# Fitting a nanobody to a bacterial class IV aminotransferase

How do you cover a greasy patch of protein when charged side chains lie right beside it? Nonpolar groups gain from being hidden from water, while charges resist burial unless they find a partner. This site on a bacterial class IV aminotransferase has both kinds of chemistry, spread across helices, strands and loops, and a nanobody has to accommodate them together.

Target sequence: MIAVSPPPPPFADAPRLQLQSYAREAAHLKHVATFGLIHARRAARAAGFDDALFVDSEGRISEGSLWNIGFVKGDDVIWPQAPMLAGVAQALVERGLSDAGMTGRTEPVRVADLALFDGAFLCNSATPACAIAAIGERAFTMAPGLIDRLQRAWASNPVQPL

Starting nanobody: QVQLQESGGGLVQAGGSLRLSCTVSGRTGLGDTIGWFRQAAGKGREFVAAMLWSFGLTYHTDSVKGRFTISKDSAKNTMYLQMNSLKPEDTAVYYCAHFKEYRESDDPSDWSNWGQGTQVTVSS

The predicted pose of the binder on its target:
Amino acid sequence: MIAVSPPPPPFADAPRLQLQSYAREAAHLKHVATFGLIHARRAARAAGFDDALFVDSEGRISEGSLWNIGFVKGDDVIWPQAPMLAGVAQALVERGLSDAGMTGRTEPVRVADLALFDGAFLCNSATPACAIAAIGERAFTMAPGLIDRLQRAWASNPVQPL
Amino acid sequence: QVQLQESGGGLVQAGGSLRLSCTVSGRTGLGDTIGWFRQAAGKGREFVAAMLWSFGLTYHTDSVKGRFTISKDSAKNTMYLQMNSLKPEDTAVYYCAHFKEYRESDDPSDWSNWGQGTQVTVSS
């Protein structure tokens, strides 16, 4: 009936994200959550952004439409703590962080906390790490070479059997 | 410090429409919310609708869903409450208020910097 859209292609430039509300009670219904995420991405693009980033009723940032988000402060990677579907790419980046001289942790990230981070990136199966240019009007400037460090962390894992 | 000033109240017949304004001055943070409450005679303040100021996300109480719309004019730093299909039970003093975080809350004790209020009277 409804065909699942393929993952979006890698972004040509660092994406600008629109913050959107995400209904928590629908998150446990996989097919409803997937449809809502695709619709949210289309709405973000219609509004002049590249994709959507979700926040819940408690004000916690969770995930993107078809990707996970990580934040950077110094050499720390902060993964938002929220009900979400953790992806393989996030797990691979996390596992390799120590080899890249970085430390990962999971904690609640609220909208106000966006002011505290040096950078933000997304990851999914198509894009191990892609810098985020902005969330709403909050711009980010990633330190030079940081995306390369995150991609190397991802790549440092053993090849997985299919 | 955030300061809020309401305007646009008045007398309107049932079924009519009215648009309230809330002018926001002072510095706001990324997580700050501006909201509308109302207080009917002899009752407590009741949450109506709110907006995460920097990002434009909104939420409403169920009783006004579909009839009231909250919006913003960023150039004028002004929030609007468009009230349609007004009923006599919508009669109240309408206040705008400030909450220093984005957490959906209908509890007046979480909110501060209340405006002076604007009277809306809906005649039957």

All structures and outcomes here are model predictions, not laboratory measurements. Residues are numbered sequentially along each chain, without an antibody numbering scheme.

The starting nanobody uses all three of its binding loops, the CDRs. In CDR1, L30 rests against target L114, A115 and R138. In CDR2, L52 meets target V111, F55 covers the nonpolar patch around it, and L57 lies against target Q20. In CDR3, Y102, R103 and E104 follow the target from V55 to G59.

A script chooses the replacements. Each mutant is built from, and compared with, the best design so far, called the parent.

## 1. F55L

F55L in CDR2 is predicted to impair binding severely. The parent's phenylalanine spans target L19, V111, L114, I135 and G136, but with leucine the model cannot place the nanobody reliably. Both side chains are hydrophobic, so greasiness alone seems insufficient. The shorter, branched leucine may lack the reach or shape this patch needs. The parent stays.

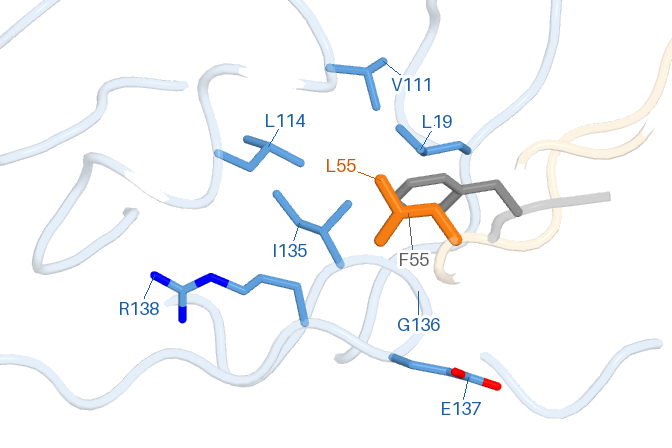
F55L, with the old side chain in gray, the new one in orange, and target L19, V111, L114 and I135 to R138 in blue. The close-ups each come from a single predicted structure, whose polar contacts are dashed; the description keeps to bonds found in a majority of the models.

## 2. L57D

The calculation strongly disfavors L57D, also in CDR2. Leucine lies against target Q20, whereas the aspartate mutant has no dependable bound arrangement. Even a polar residue like glutamine offers methylene groups to lean on, and a short carboxylate probably covers them poorly while paying to shed water. L57 is kept.

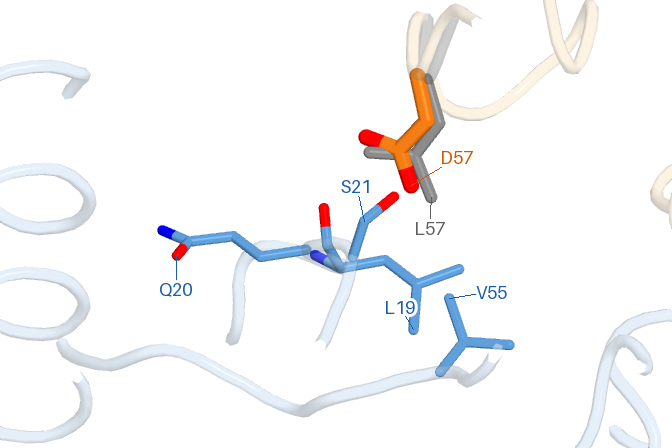
L57D laid onto the parent's pose, beside target L19, Q20, S21 and V55.

## 3. F99L

With F99L in CDR3, the nanobody is more likely to bind, by the model. Neither residue touches the target consistently, but binder E104 gains a hydrogen bond to target S21. The benefit is presumably indirect, perhaps because a smaller side chain lets the loop settle differently. This mutant becomes the parent.

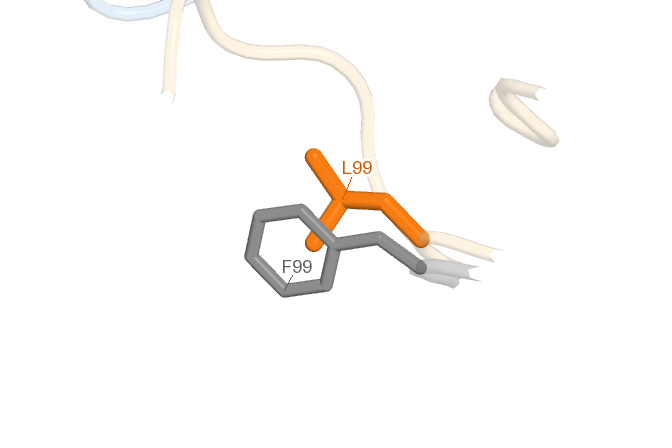
F99L, with no target residue near enough to draw.

## 4. D32S/W53L/F55M/Y59R

Combining D32S in CDR1 with W53L/F55M/Y59R in CDR2 is predicted to improve binding. Methionine keeps the contacts with target L19, V111 and I135 but gives up L114 and G136. Binder L53 grazes target E137, where tryptophan had no steady contact, and positions 32 and 59 remain without a lasting partner.

Unchanged residues also respond. Binder S54 forms a backbone-to-backbone hydrogen bond with target E137, and K72 in the nanobody framework makes a salt bridge to the same glutamate, while binder E104 loses its bond to target S21. Better engagement of E137 may explain the gain, although no single replacement can take the credit. All four are carried into the new parent.

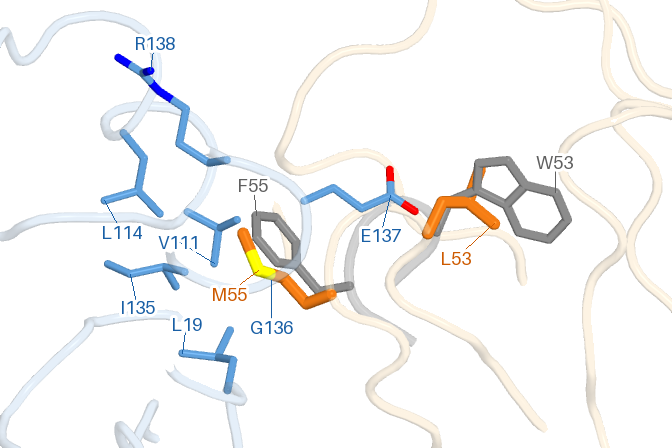
F55M and W53L beside target L19, V111, L114 and I135 to R138.

## 5. M55E

M55E is predicted to be very harmful. Methionine sits against target L19, V111 and I135, and with glutamate no convincing complex emerges. The two side chains are similar in length, which points to charge as the problem: these hydrocarbon neighbors offer a carboxylate nothing in exchange for its water. M55 stays.

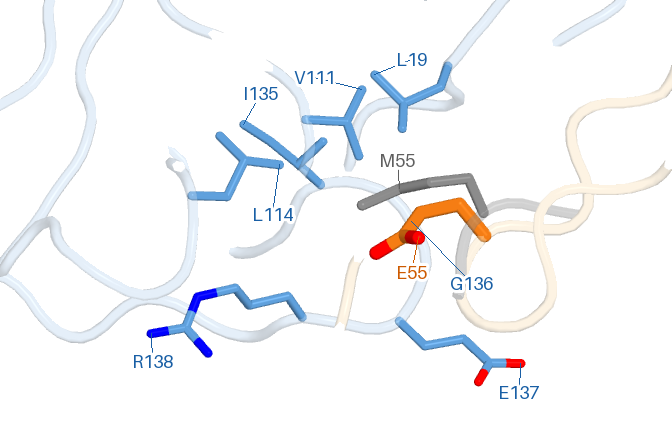
M55E among target residues including L19, V111, L114 and I135.

## 6. L53W/S54G/M55E/E104D

The mutant L53W/S54G/M55E/E104D is far less likely to bind, by the model, and is dropped. In the parent, L53 and S54 meet target E137, M55 covers the nonpolar patch, and E104 makes a salt bridge with target R24 and a backbone hydrogen bond with target S57. The mutant's placement is too uncertain to trace these contacts. M55E was damaging alone and could suffice here, so little can be learned about its companions.

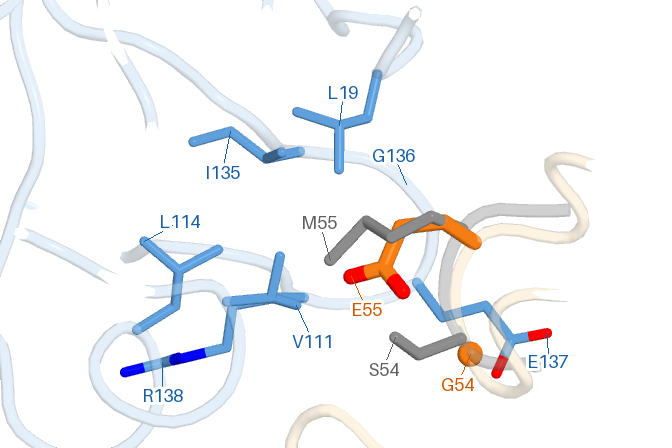
M55E and S54G laid onto the parent's pose, near target L19, V111, I135 and E137.

## 7. S54L

S54L in CDR2 is heavily disfavored by the calculation. Serine's backbone hydrogen bond with target E137 disappears, and leucine only brushes that residue. Leucine has the same backbone groups, but they must reach the proper distance and angle to bond. Its bulk may hold the chains apart or reshape the loop. The parent keeps serine.

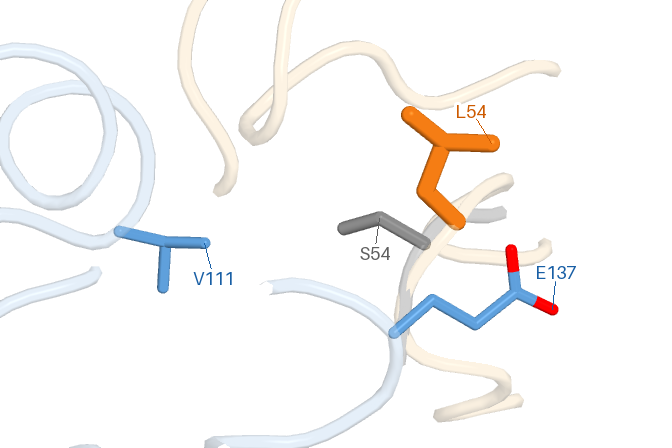
S54L with target V111 and E137.

## 8. S54G/M55D/Y102F/E104P

Together, S54G/M55D/Y102F/E104P are predicted to impair binding greatly. The parent holds target E137 and the nonpolar patch through S54 and M55, target V55 and G59 through Y102, and target R24 and S57 through E104. The model finds no trustworthy orientation for the mutant.

Aspartate would bring charge to the patch, and proline lacks both a carboxylate and a backbone NH. Either could contribute, but the effects cannot be separated. The parent is unchanged.

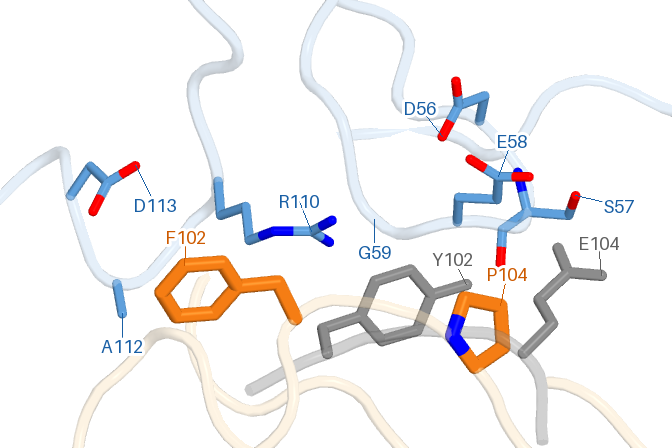
Y102F and E104P superimposed on the parent's pose, with target D56 to G59, R110, A112 and D113.

## 9. E101Y

By the model, E101Y in CDR3 makes binding much less likely. Glutamate only skims target R110, yet the tyrosine mutant cannot be positioned with confidence. So slight a contact does not explain so large an effect. Lost attraction to the arginine and crowding by the ring are both possibilities. E101 is retained.

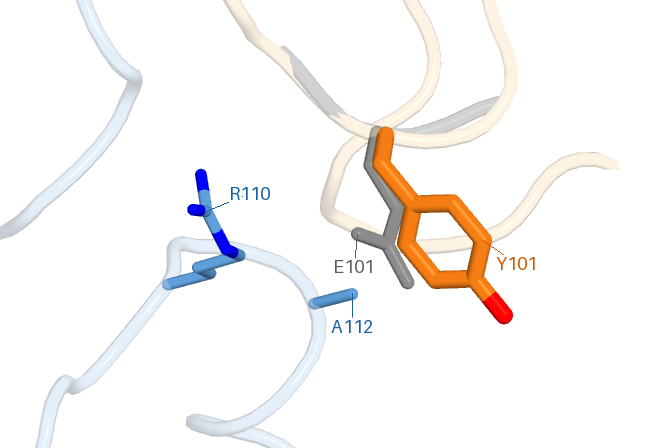
E101Y laid onto the parent's pose, near target R110 and A112.

## 10. L30F/L57T/R103Q/E104H

The calculation strongly disfavors L30F/L57T/R103Q/E104H, which alters every CDR. In the parent, L30 meets target L114, A115 and R138, and L57 meets target Q20 and S21. Binder R103 lies along target E58, while E104 engages target R24 and S57. No reliable complex is predicted for the mutant, so reshaped nonpolar contacts and lost CDR3 charges both remain suspects. None of the replacements is kept.

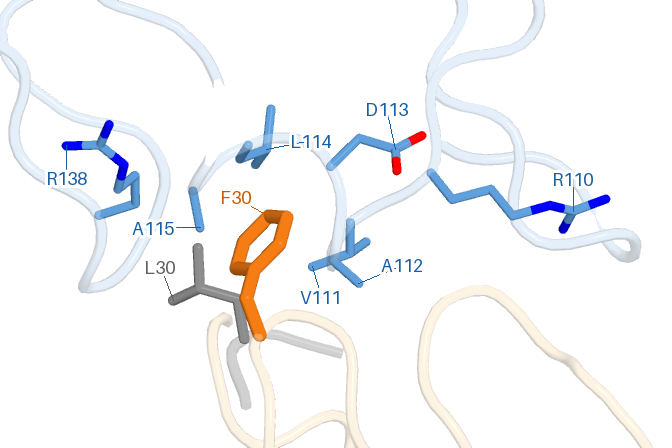
L30F superimposed on the parent's pose, with target R110 to A115 and R138.

## 11. S32D/T33Q/S54G/M55F

S32D/T33Q/S54G/M55F is predicted to be very harmful, and the parent stands. Binder S32 and T33 have no steady target contacts to lose, while S54 bonds to target E137 and M55 covers the patch. Where the mutant would sit is unclear. Aspartate at 32 and phenylalanine at 55 were both compatible with a defined complex in the starting design, suggesting that the trouble involves the other replacements or the combination.

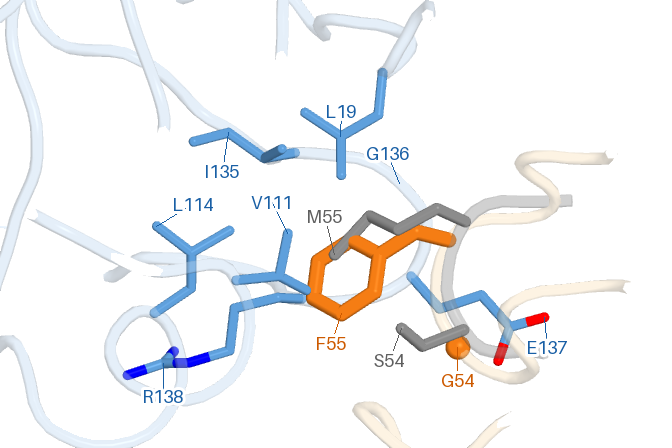
M55F and S54G near target L19, V111, L114 and I135 to R138.

## 12. L30V/L52I/Y102N/E104Q

With L30V/L52I/Y102N/E104Q, the model finds binding far less likely. It also fails to settle on a bound geometry. Valine and asparagine shorten side chains that reached target L114, A115 and R138, and target V55 and G59, respectively. Isoleucine shifts a branch beside target V111, and glutamine removes the charge paired with target R24. Several modest losses of fit may add up. The mutant is set aside.

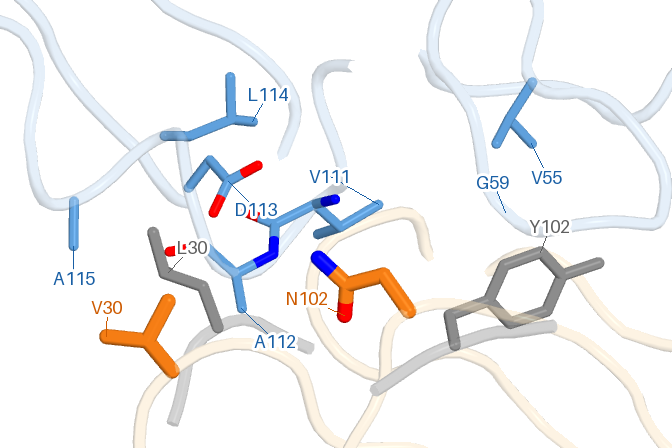
L30V and Y102N laid onto the parent's pose, with target V55, G59 and V111 to A115.

## 13. E104H

On its own, E104H is predicted to impair binding. Histidine still rests against target S57 and keeps the backbone hydrogen bond, but the salt bridge to target R24 is gone. A new hydrogen bond from binder Y102 to target S21 apparently does not compensate. This suggests that the negative charge contributes beyond what the backbone provides, and E104 stays.

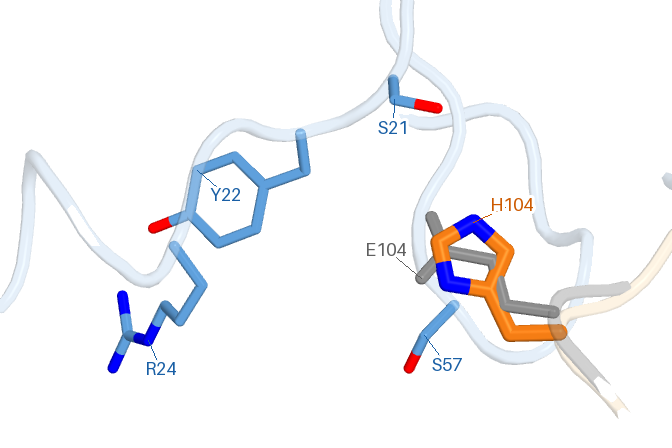
E104H with target S21, Y22, R24 and S57.

## 14. S32D/L53W/M55F/L99Y

S32D/L53W/M55F/L99Y is strongly disfavored by the calculation. Phenylalanine regains target L114 and G136, while the new residues at 32, 53 and 99 make no consistent contact. Meanwhile, target E137 loses its light touch with binder L53, its backbone bond to S54 and its salt bridge to K72.

Three of these replacements undo changes from mutant 4, and the E137 interactions gained there vanish too. Wider coverage of the patch seems a poor trade for them, though L99Y may also matter. The parent is retained.

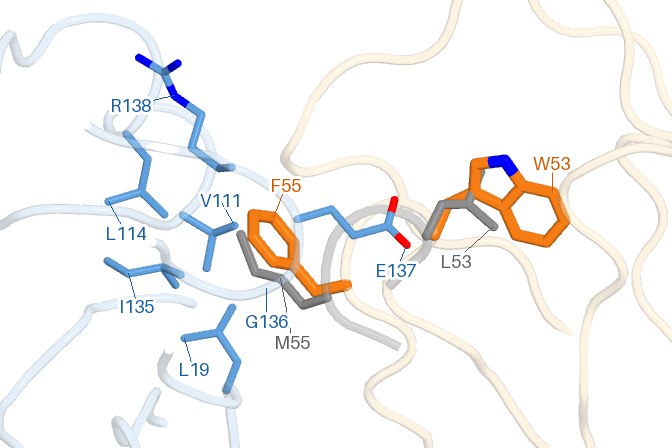
M55F and L53W beside target L19, V111, L114 and I135 to R138.

## 15. L53W/S54G/M55F/Y102F

The model predicts L53W/S54G/M55F/Y102F to be very harmful. Tryptophan loses leucine's glancing contact with target E137, but much else survives. Binder G54 keeps the backbone bond to E137, F102 still meets target V55 and G59, and F55 adds target L114 and R138 to methionine's contacts. These contacts do not account for the outcome, although glycine could make the loop costlier to order. The mutant is not carried forward.

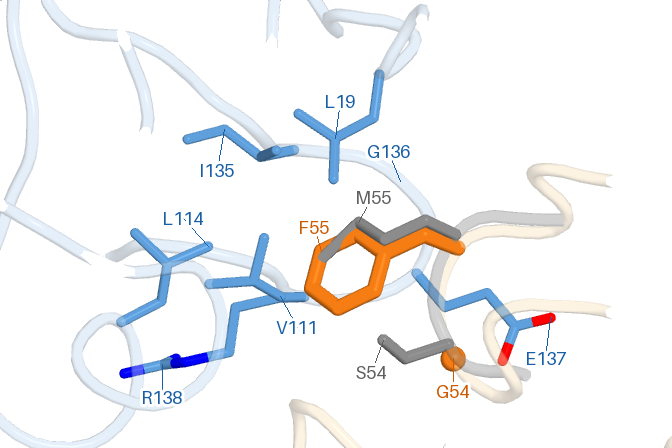
M55F and S54G with target residues including L19, V111, I135 and E137.

## 16. T33A/L52V/S54G/M55F

T33A/L52V/S54G/M55F leaves the nanobody much less likely to bind, by the model, so the parent remains. Position 33 still has no steady contact, G54 keeps its bond to target E137, and F55 again adds target L114 and R138. Binder L57 also picks up target L19.

However, the shorter V52 hardly reaches target V111, binder L30 loses target L114 and R138, and Y102 loses target V55. The ring may compete with L30 for the same surface, but no replacement is isolated here.

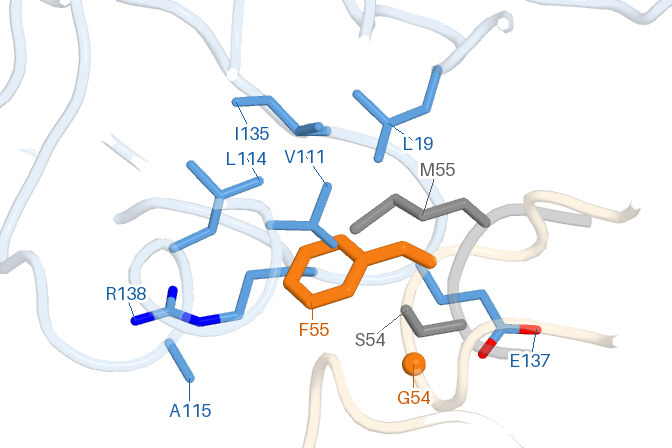
M55F and S54G beside target L19, V111, L114, A115, I135, E137 and R138.

## What this target wants

The best design is mutant 4, which carries D32S/W53L/F55M/Y59R/F99L relative to the start. By the model, it is far more likely to bind than the starting nanobody, and its interface is predicted with confidence.

Final sequence: QVQLQESGGGLVQAGGSLRLSCTVSGRTGLGSTIGWFRQAAGKGREFVAAMLLSMGLTRHTDSVKGRFTISKDSAKNTMYLQMNSLKPEDTAVYYCAHLKEYRESDDPSDWSNWGQGTQVTVSS

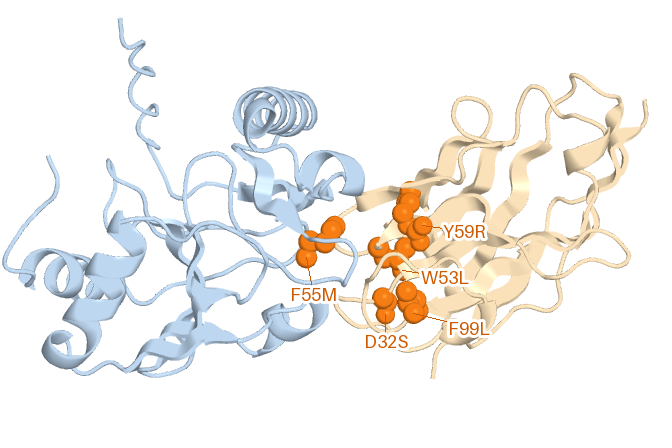
The final complex, with the target in pale blue, the binder in pale orange and side chains that differ from the start as orange spheres.

The predictions favor a nonpolar side chain of suitable shape at binder position 55, against target L19, V111 and I135. Methionine serves in the best design, though it is never compared with phenylalanine in isolation. Leucines at 30, 52 and 57 extend the packing, and Y102 and R103 cover target V55, E58 and G59.

Around that packing, the model favors matched polar partners. A small serine at 54 bonds to the backbone of target E137, K72 pairs with its charge, and E104 engages both target R24 and S57. Away from direct contact, leucine is preferred to phenylalanine at 99.

The single replacements argue against leucine or glutamate at 55, aspartate at 57, bulky leucine at 54, tyrosine at 101 and histidine at 104. Glycine at 54 appears only in disfavored combinations, so its own effect is unknown. Overall, the predictions favor covering the greasy patch in a way that lets the neighboring charges and backbone groups find their partners.